# Reshaping a minibinder against a SET domain-containing protein

The binder covers a surface made mostly of loops on a SET domain-containing protein from Nematostella vectensis. A nonpolar stretch of valine and proline forms one part of this surface, and acidic and basic side chains form much of the rest.

Target sequence: MDSDAIDIVTDNTSVPPSKSLKAVKKIKKGDFICDLWGNVNPIDRHTVQVSKDKHIMPEGKVKFTNHACSPTAEFEFKARDGVVAPEGKELSWHLVATRDINKGEEITFNYTLTEYEMDAPFECQCGAKQCLGRVQGFKHLTTEQQQEIMAKVSPAIKEIIKN

Starting binder, 68 residues: QPLTPAEREAVAFLRREAARLIATGLVRSPRDFSRKELQAWVNYYRDEHGGNRAMRERVAAEVLREFQ

Modelled complex:
């Protein structure tokens, strides 16, 4: 389910047009943003990895949340209390704000915290000081990079690296 | 293997977008499209209309072949 503080924005100046998730009003640090819910699906460019062998194709606005190496959002790795997904759908984690987010700012999360090996690697243009450069998933991070984020990785990543 | 109906619709979409880009001057000729660029356009189509992972390669390859 999606907060009313976010909307999908299309940038028609890129070719092809690109999509992003943006704040349409102020979001405070720790505020709920959107739930991850949908069908279990083979890995694809929009799927989110939720266990070693399971991915969800999002049906909510999380589908269009882009990557940032210093993101405005992060997952809480649990379902929200009292929320039930539609019949036949799976409810998973949810995004919360890592800081105050002003209207017009982009909602982002760090894909390497959830995706072990990505379907569609790309060159990151987020501009962060410690930008990863190429985003390929946790597997392809250096040992040093992996150690830096180990406390924040998803249960899916923890399951995979445990052996 | 023949394209599925969904894949044929995606090919038609990409042909229309390519024609529009050429007409506006953003692209000089159909031969300017790379496979990677066509795959990006298929992903854009998939964001709007759905489609499976195989569509990315199959549709891009078909459109590229038609431009040669």
């Amino acid at each position: 389910m999606d907060s009313d503080a976010i909307d999908i924005v299309t940038d028609n100046t890129s070719v092809p047009p690109s999509k992003s998730l943006k704040a349409v009003k102020k979001i405070k640090k720790g505020d709920f943003i959107c739930d991850l819910w949908g069908n279990v699906n083979p890995i694809d460019r929009h799927t989110v990895q939720v266990s070693k062998d399971k991915h969800i194709m999002p049906e909510g606005k999380v589908k269009f949340t882009n990557h940032a190496c210093s993101p405005t959002a992060e997952f809480e790795f649990k379902a929200r209390d009292g929320v039930v997904a539609p019949e036949g759908k799976e409810l998973s984690w949810h995004l919360v704000a890592t800081r105050d987010i002003n209207k017009g700012e982009e909602i982002t999360f760090n894909y390497t915290l959830t995706e072990y090996e990505m379907d569609a690697p790309f060159e990151c243009q987020c501009g962060a000081k410690q930008c990863l450069g190429r985003v390929q998933g946790f597997k392809h991070l250096t040992t040093e990079q992996q150690q830096e984020i180990m406390a924040k990785v998803s249960p899916a990543i923890k399951e995979i690296i445990k052996n | 293997q023949p394209l599925t109906p969904a894949e044929r619709e995606a090919v038609a979409f990409l042909r229309r977008e390519a024609a529009r880009l050429i007409a506006t001057g953003l692209v000089r000729s159909p031969r300017d499209f790379s496979r990677k660029e066509l795959q990006a356009w298929v992903n854009y189509y998939r964001d709007e209309h759905g489609g499976n992972r195989a569509m990315r390669e199959r549709v891009a390859a078909e459109v590229l072949r038609e431009f040669q």

At the outset, binder residues L21, A40, W41 and Y44 cover the target's V15, P16 and P17. Binder N43, R46, D47 and E48, on helix 2, meet target K19, D44, R45, H46 and F64, while binder R53 and R56 reach from helix 3 to target D119.

All structures and binding effects here are computed predictions, not experimental measurements. Every replacement is in the binder, and each variant is built from, and compared with, the best design so far.

## Variant 1

Is W41→M + R46→H affinity-enhancing, affinity-reducing or neutral toward the target?

Prediction: Affinity-reducing. In the starting design, the broad ring of W41 lies against target V15, P16 and P17, and R46 forms a salt bridge with target D44. Methionine has no flat ring, and histidine is shorter than arginine and mostly uncharged. Either change could matter, but the variant cannot be placed reliably on the target, so its contacts are unknown.

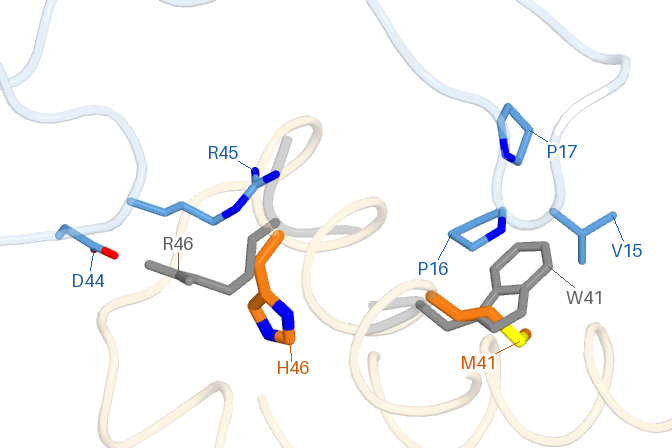
W41→M + R46→H overlaid on the earlier design's pose near target V15, P16, P17, D44 and R45, with old side chains gray, new ones orange and target residues blue. In every panel, a dashed line is a polar contact in that particular model; some don't hold up in repeat predictions, and the text doesn't count them.

## Variant 2

How would you characterise the impact of W41→Y + D47→Y on the bound state?

Prediction: The bound state is destabilised. Tyrosine keeps position 41 aromatic but offers the target's prolines a smaller face. At 47 it removes an aspartate that pairs with target R45, hydrogen-bonds to H46 and rests against H46 and F64. No dependable pose emerges, so lost charge and altered fit are only possible explanations.

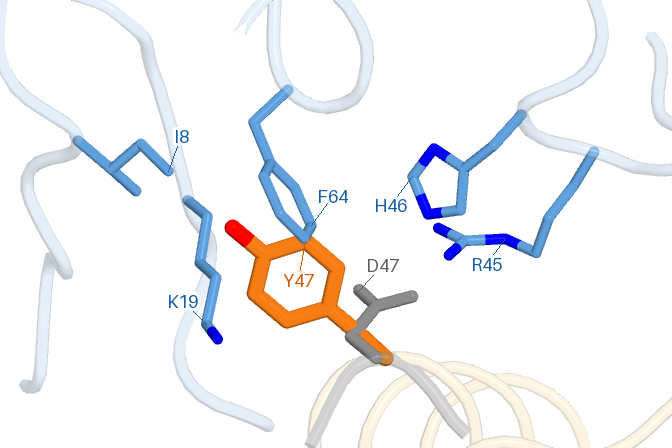
D47→Y overlaid on the earlier pose, with target I8, K19, R45, H46 and F64.

## Variant 3

Does the D47→E + E48→Q variant still hold onto the target as well as before?

Prediction: No, it holds on less well. Binder D47 and E48 form salt bridges with target R45 and K19, respectively. The replacements lengthen the first acid and neutralise the second. The new geometry is uncertain, but the result suggests that reach, charge or both matter beside these basic residues.

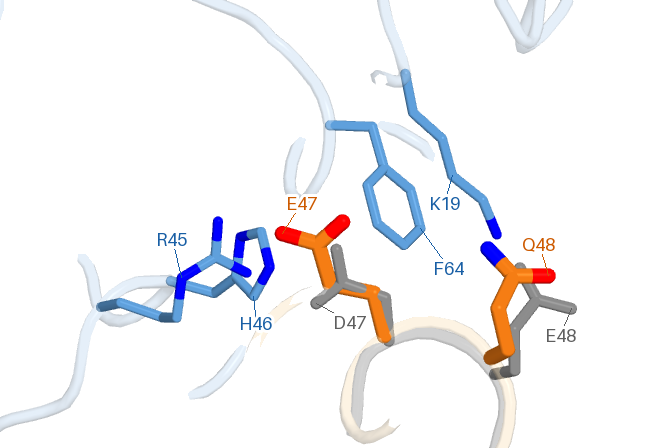
D47→E + E48→Q overlaid on the earlier pose, with target K19, R45, H46 and F64.

## Variant 4

How would you classify A40→I + W41→L: affinity-enhancing, affinity-reducing or neutral?

Prediction: Affinity-reducing. Small A40 and large W41 both touch target P16. Isoleucine may crowd that proline, while leucine may cover less of the loop than tryptophan does. There is no trustworthy pose to check, but nonpolar character alone appears insufficient here.

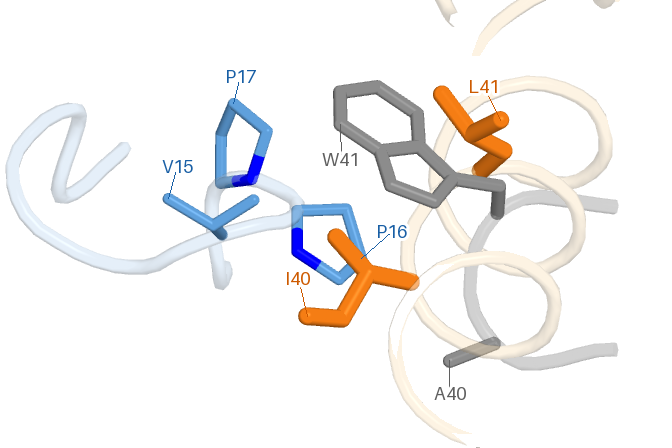
A40→I + W41→L overlaid on the earlier pose, with target V15, P16 and P17.

## Variant 5

What does L21→F + R46→K do to the bound state?

Prediction: The bound state is destabilised. L21, on helix 1, sits against target V15, where a rigid phenyl ring may fit poorly. Lysine retains the charge that R46 presents to target D44, though with less reach. The variant's placement is unresolved, and neither replacement can be singled out.

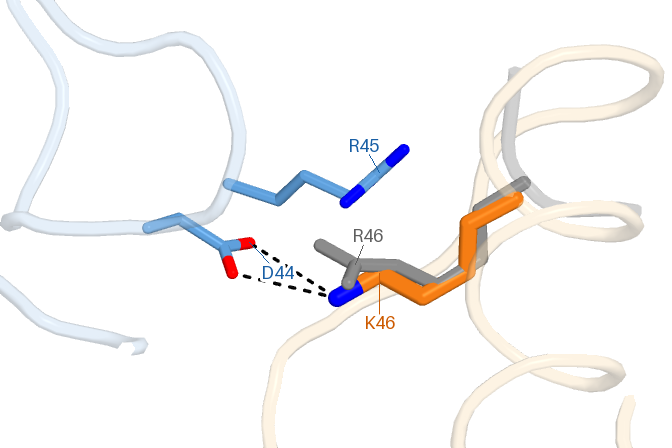
R46→K beside target D44 and R45.

## Variant 6

With A40→V + D47→L, does the binder hold on as well as before?

Prediction: No, its hold is weaker. Valine adds a branch where A40 meets target P16. Leucine resembles D47 in shape but cannot reproduce its polar bonds to target R45 and H46. Crowding and lost polarity are both plausible causes, though no clear pose confirms them. The starting design remains the best design so far.

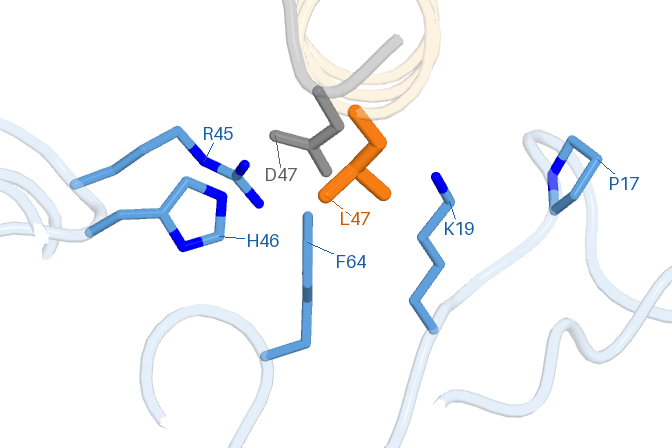
D47→L overlaid on the earlier pose, with target P17, K19, R45, H46 and F64.

## Variant 7

Does N43→F + A60→K enhance affinity, reduce it or leave it unchanged?

Prediction: It enhances affinity. N43 rests against target R45; phenylalanine keeps that contact and also reaches target A120. An aromatic ring can lie along an arginine side chain, and the broader packing may outweigh the accompanying loss of binder D47's salt bridge to R45.

Position 60, on helix 3, makes no lasting target contact before or after, though an indirect contribution cannot be excluded. Both replacements are carried forward.

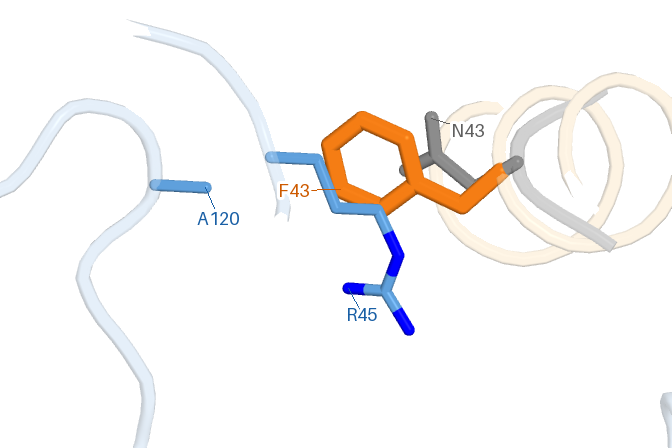
N43→F beside target R45 and A120.

## Variant 8

How does Y44→N + R53→N affect the bound state?

Prediction: The bound state is greatly destabilised. Y44 lies against target P16 and P17, a favourable kind of aromatic–proline pairing. R53 touches target D44 and forms a salt bridge with D119. Short, neutral asparagine probably serves neither role, although the variant has no reliable pose to inspect.

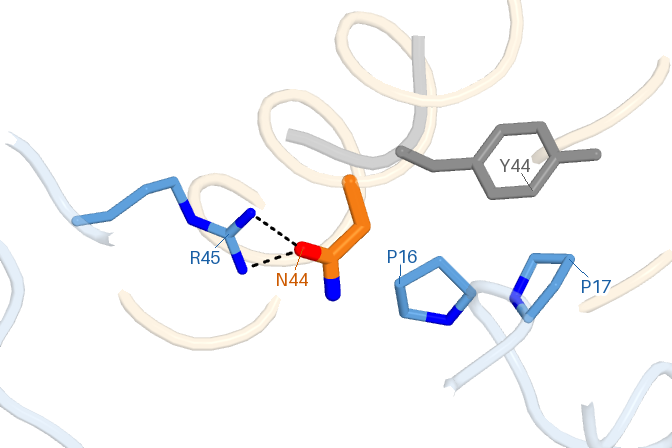
Y44→N beside target P16, P17 and R45.

## Variant 9

Does the A40→L + R53→M variant keep its hold on the target?

Prediction: No, it holds on far less well. Leucine needs much more room than alanine beside target P16. Methionine preserves some of R53's length but none of its charge attraction to target D119. Either could explain the decline, and the new contacts cannot be established.

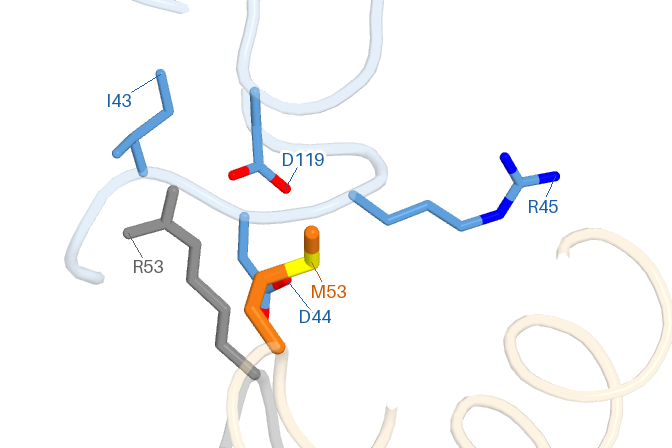
R53→M overlaid on the earlier pose, with target I43, D44, R45 and D119.

## Variant 10

Should W41→H + R46→T be classed as affinity-enhancing, affinity-reducing or neutral?

Prediction: Strongly affinity-reducing. Histidine offers target V15, P16 and P17 a smaller, more polar ring than tryptophan, and threonine cannot form a salt bridge with target D44. The binding arrangement is uncertain. Suspicion falls on the repeated loss of W41, but it has always changed alongside another residue.

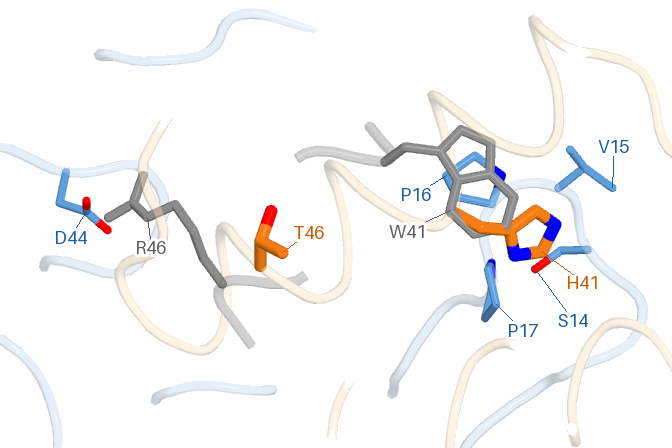
W41→H + R46→T beside target S14, V15, P16, P17 and D44.

## Variant 11

How would you describe the effect of E48→M + R53→H on the bound state?

Prediction: The bound state is sharply destabilised. Binder E48 pairs with target K19, and binder R53 with target D119. Methionine and a mostly neutral histidine would give up charge matching in separate parts of the site. This remains an inference, since the modelling settles on no convincing pose.

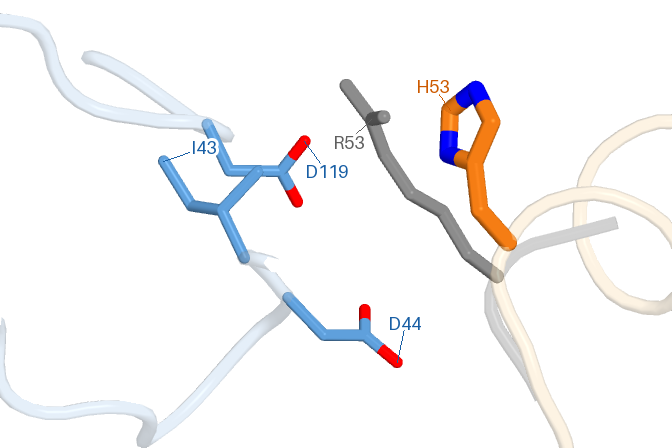
R53→H overlaid on the earlier pose, with target I43, D44 and D119.

## Variant 12

After Y44→H + R56→L, is the target held as well as before?

Prediction: No, it is held much more weakly. Histidine probably covers target P16 and P17 less well than tyrosine, and leucine cannot maintain R56's salt bridge with target D119. The variant's position on the target is unclear, and the cost cannot be divided between the replacements.

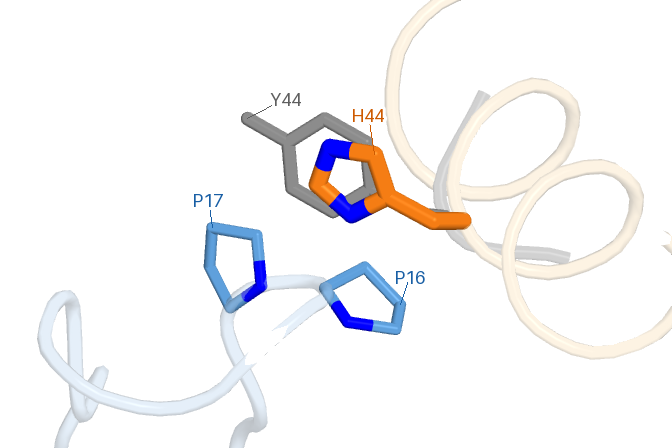
Y44→H beside target P16 and P17.

## Variant 13

Is S34→A + E37→Q affinity-enhancing, affinity-reducing or neutral?

Prediction: Affinity-enhancing. Neither original residue contacts the target consistently. A34 does not either, and Q37 only grazes target V15 and P16. Farther away, binder D47 regains its salt bridge with target R45, and binder R56 gains one with target D44.

The local contacts do not explain the gain. Alanine may steady helix 2, and a neutral glutamine may sit more easily near the nonpolar loop. Both replacements are carried forward.

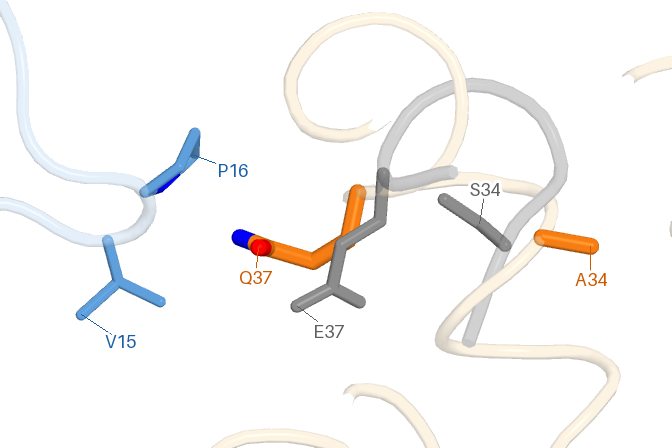
S34→A + E37→Q with target V15 and P16.

## Variant 14

What is the impact of Y44→R + R46→Q on the bound state?

Prediction: The bound state is destabilised. R44 touches target P17 but loses tyrosine's contact with P16, and Q46 makes a hydrogen bond to target D44 in place of a salt bridge. Binder W41 also loses target P17, and binder E48 no longer pairs with target K19.

New backbone hydrogen bonds link binder Q37 to target V15 and binder R53 to target D44, but apparently do not compensate. Poorer coverage of the prolines is a plausible cause.

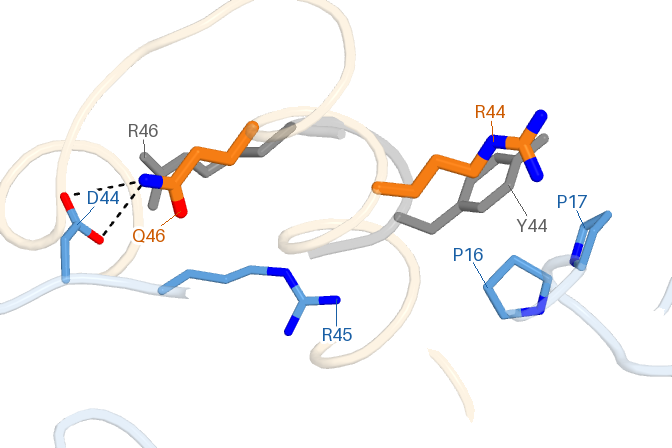
Y44→R + R46→Q beside target P16, P17, D44 and R45.

## Variant 15

Does the R46→T + E66→L variant still hold onto the target as well as before?

Prediction: Yes, and even better. T46 gives up the salt bridge to target D44 and has no persistent target contact, nor does position 66 before or after. Binder R56 also loses its pairing with target D119. However, binder D47 gains packing against target R45 and H46, and binder R53 gains a backbone hydrogen bond to target D44.

A smaller residue at 46 may let its neighbours settle closer, though L66 could contribute indirectly. The result also hints that W41→H is the costlier half of variant 10. Both new replacements are carried forward.

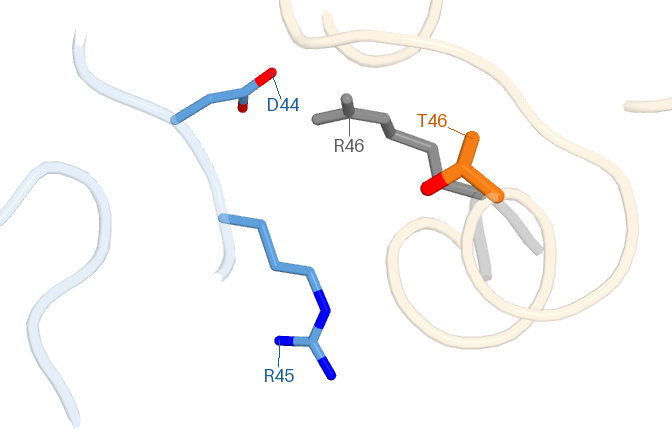
R46→T with target D44 and R45.

## Variant 16

How would you classify the effect of L26→Y + Q37→I on affinity?

Prediction: Roughly neutral. In a binder loop, tyrosine turns L26's glancing contact with target V15 into fuller packing. I37 brushes only target V15, whereas Q37 also brushes P16. These changes may be minor or may offset each other, and neither is kept.

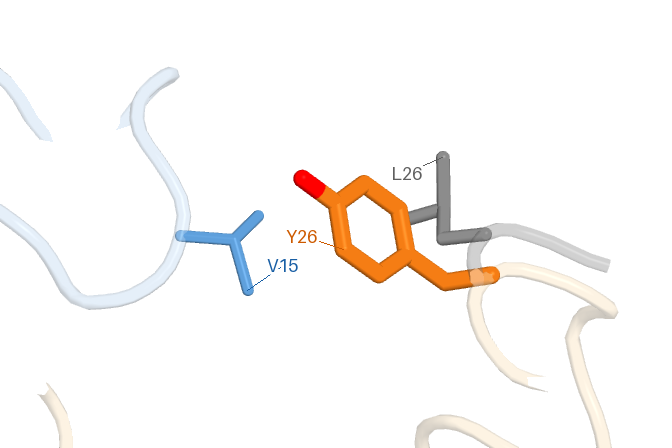
L26→Y beside target V15.

## The resulting design

The best design overall is variant 15, which carries S34→A + E37→Q + N43→F + R46→T + A60→K + E66→L. It is predicted to bind far better than the starting design, and its interface is modelled with confidence.

Final sequence: QPLTPAEREAVAFLRREAARLIATGLVRSPRDFARKQLQAWVFYYTDEHGGNRAMRERVKAEVLRLFQ

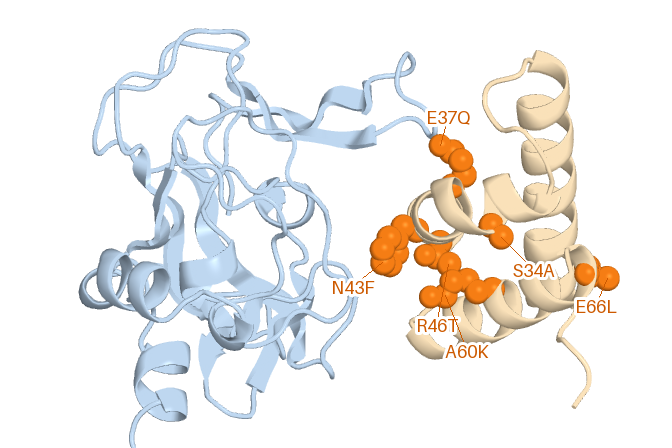
The whole final complex, with the target pale blue, the binder pale orange and side chains that differ from the start as orange spheres.

## What this target wants from a binder

Because the replacements come in pairs, preferences at single positions are inferences. Over target V15, P16 and P17, the predictions favor a closely fitted nonpolar surface: binder leucine at 21, small alanine at 40, tryptophan at 41 and tyrosine at 44. They also favor phenylalanine at 43, spanning target R45 and A120.

Across the polar surface, they favor matched charges. Binder D47 supplies a short acid for target R45 and H46, binder E48 pairs with target K19, and the arginines at 53 and 56 serve target D119 and D44. The salt bridge from position 46 is dispensable in the final setting, and positions with little direct contact, such as 34 and 37, are worth varying.

The predictions argue against adding bulk at 40, trading W41 or Y44 for smaller or non-aromatic side chains, and removing the charges at 47, 48 and 53.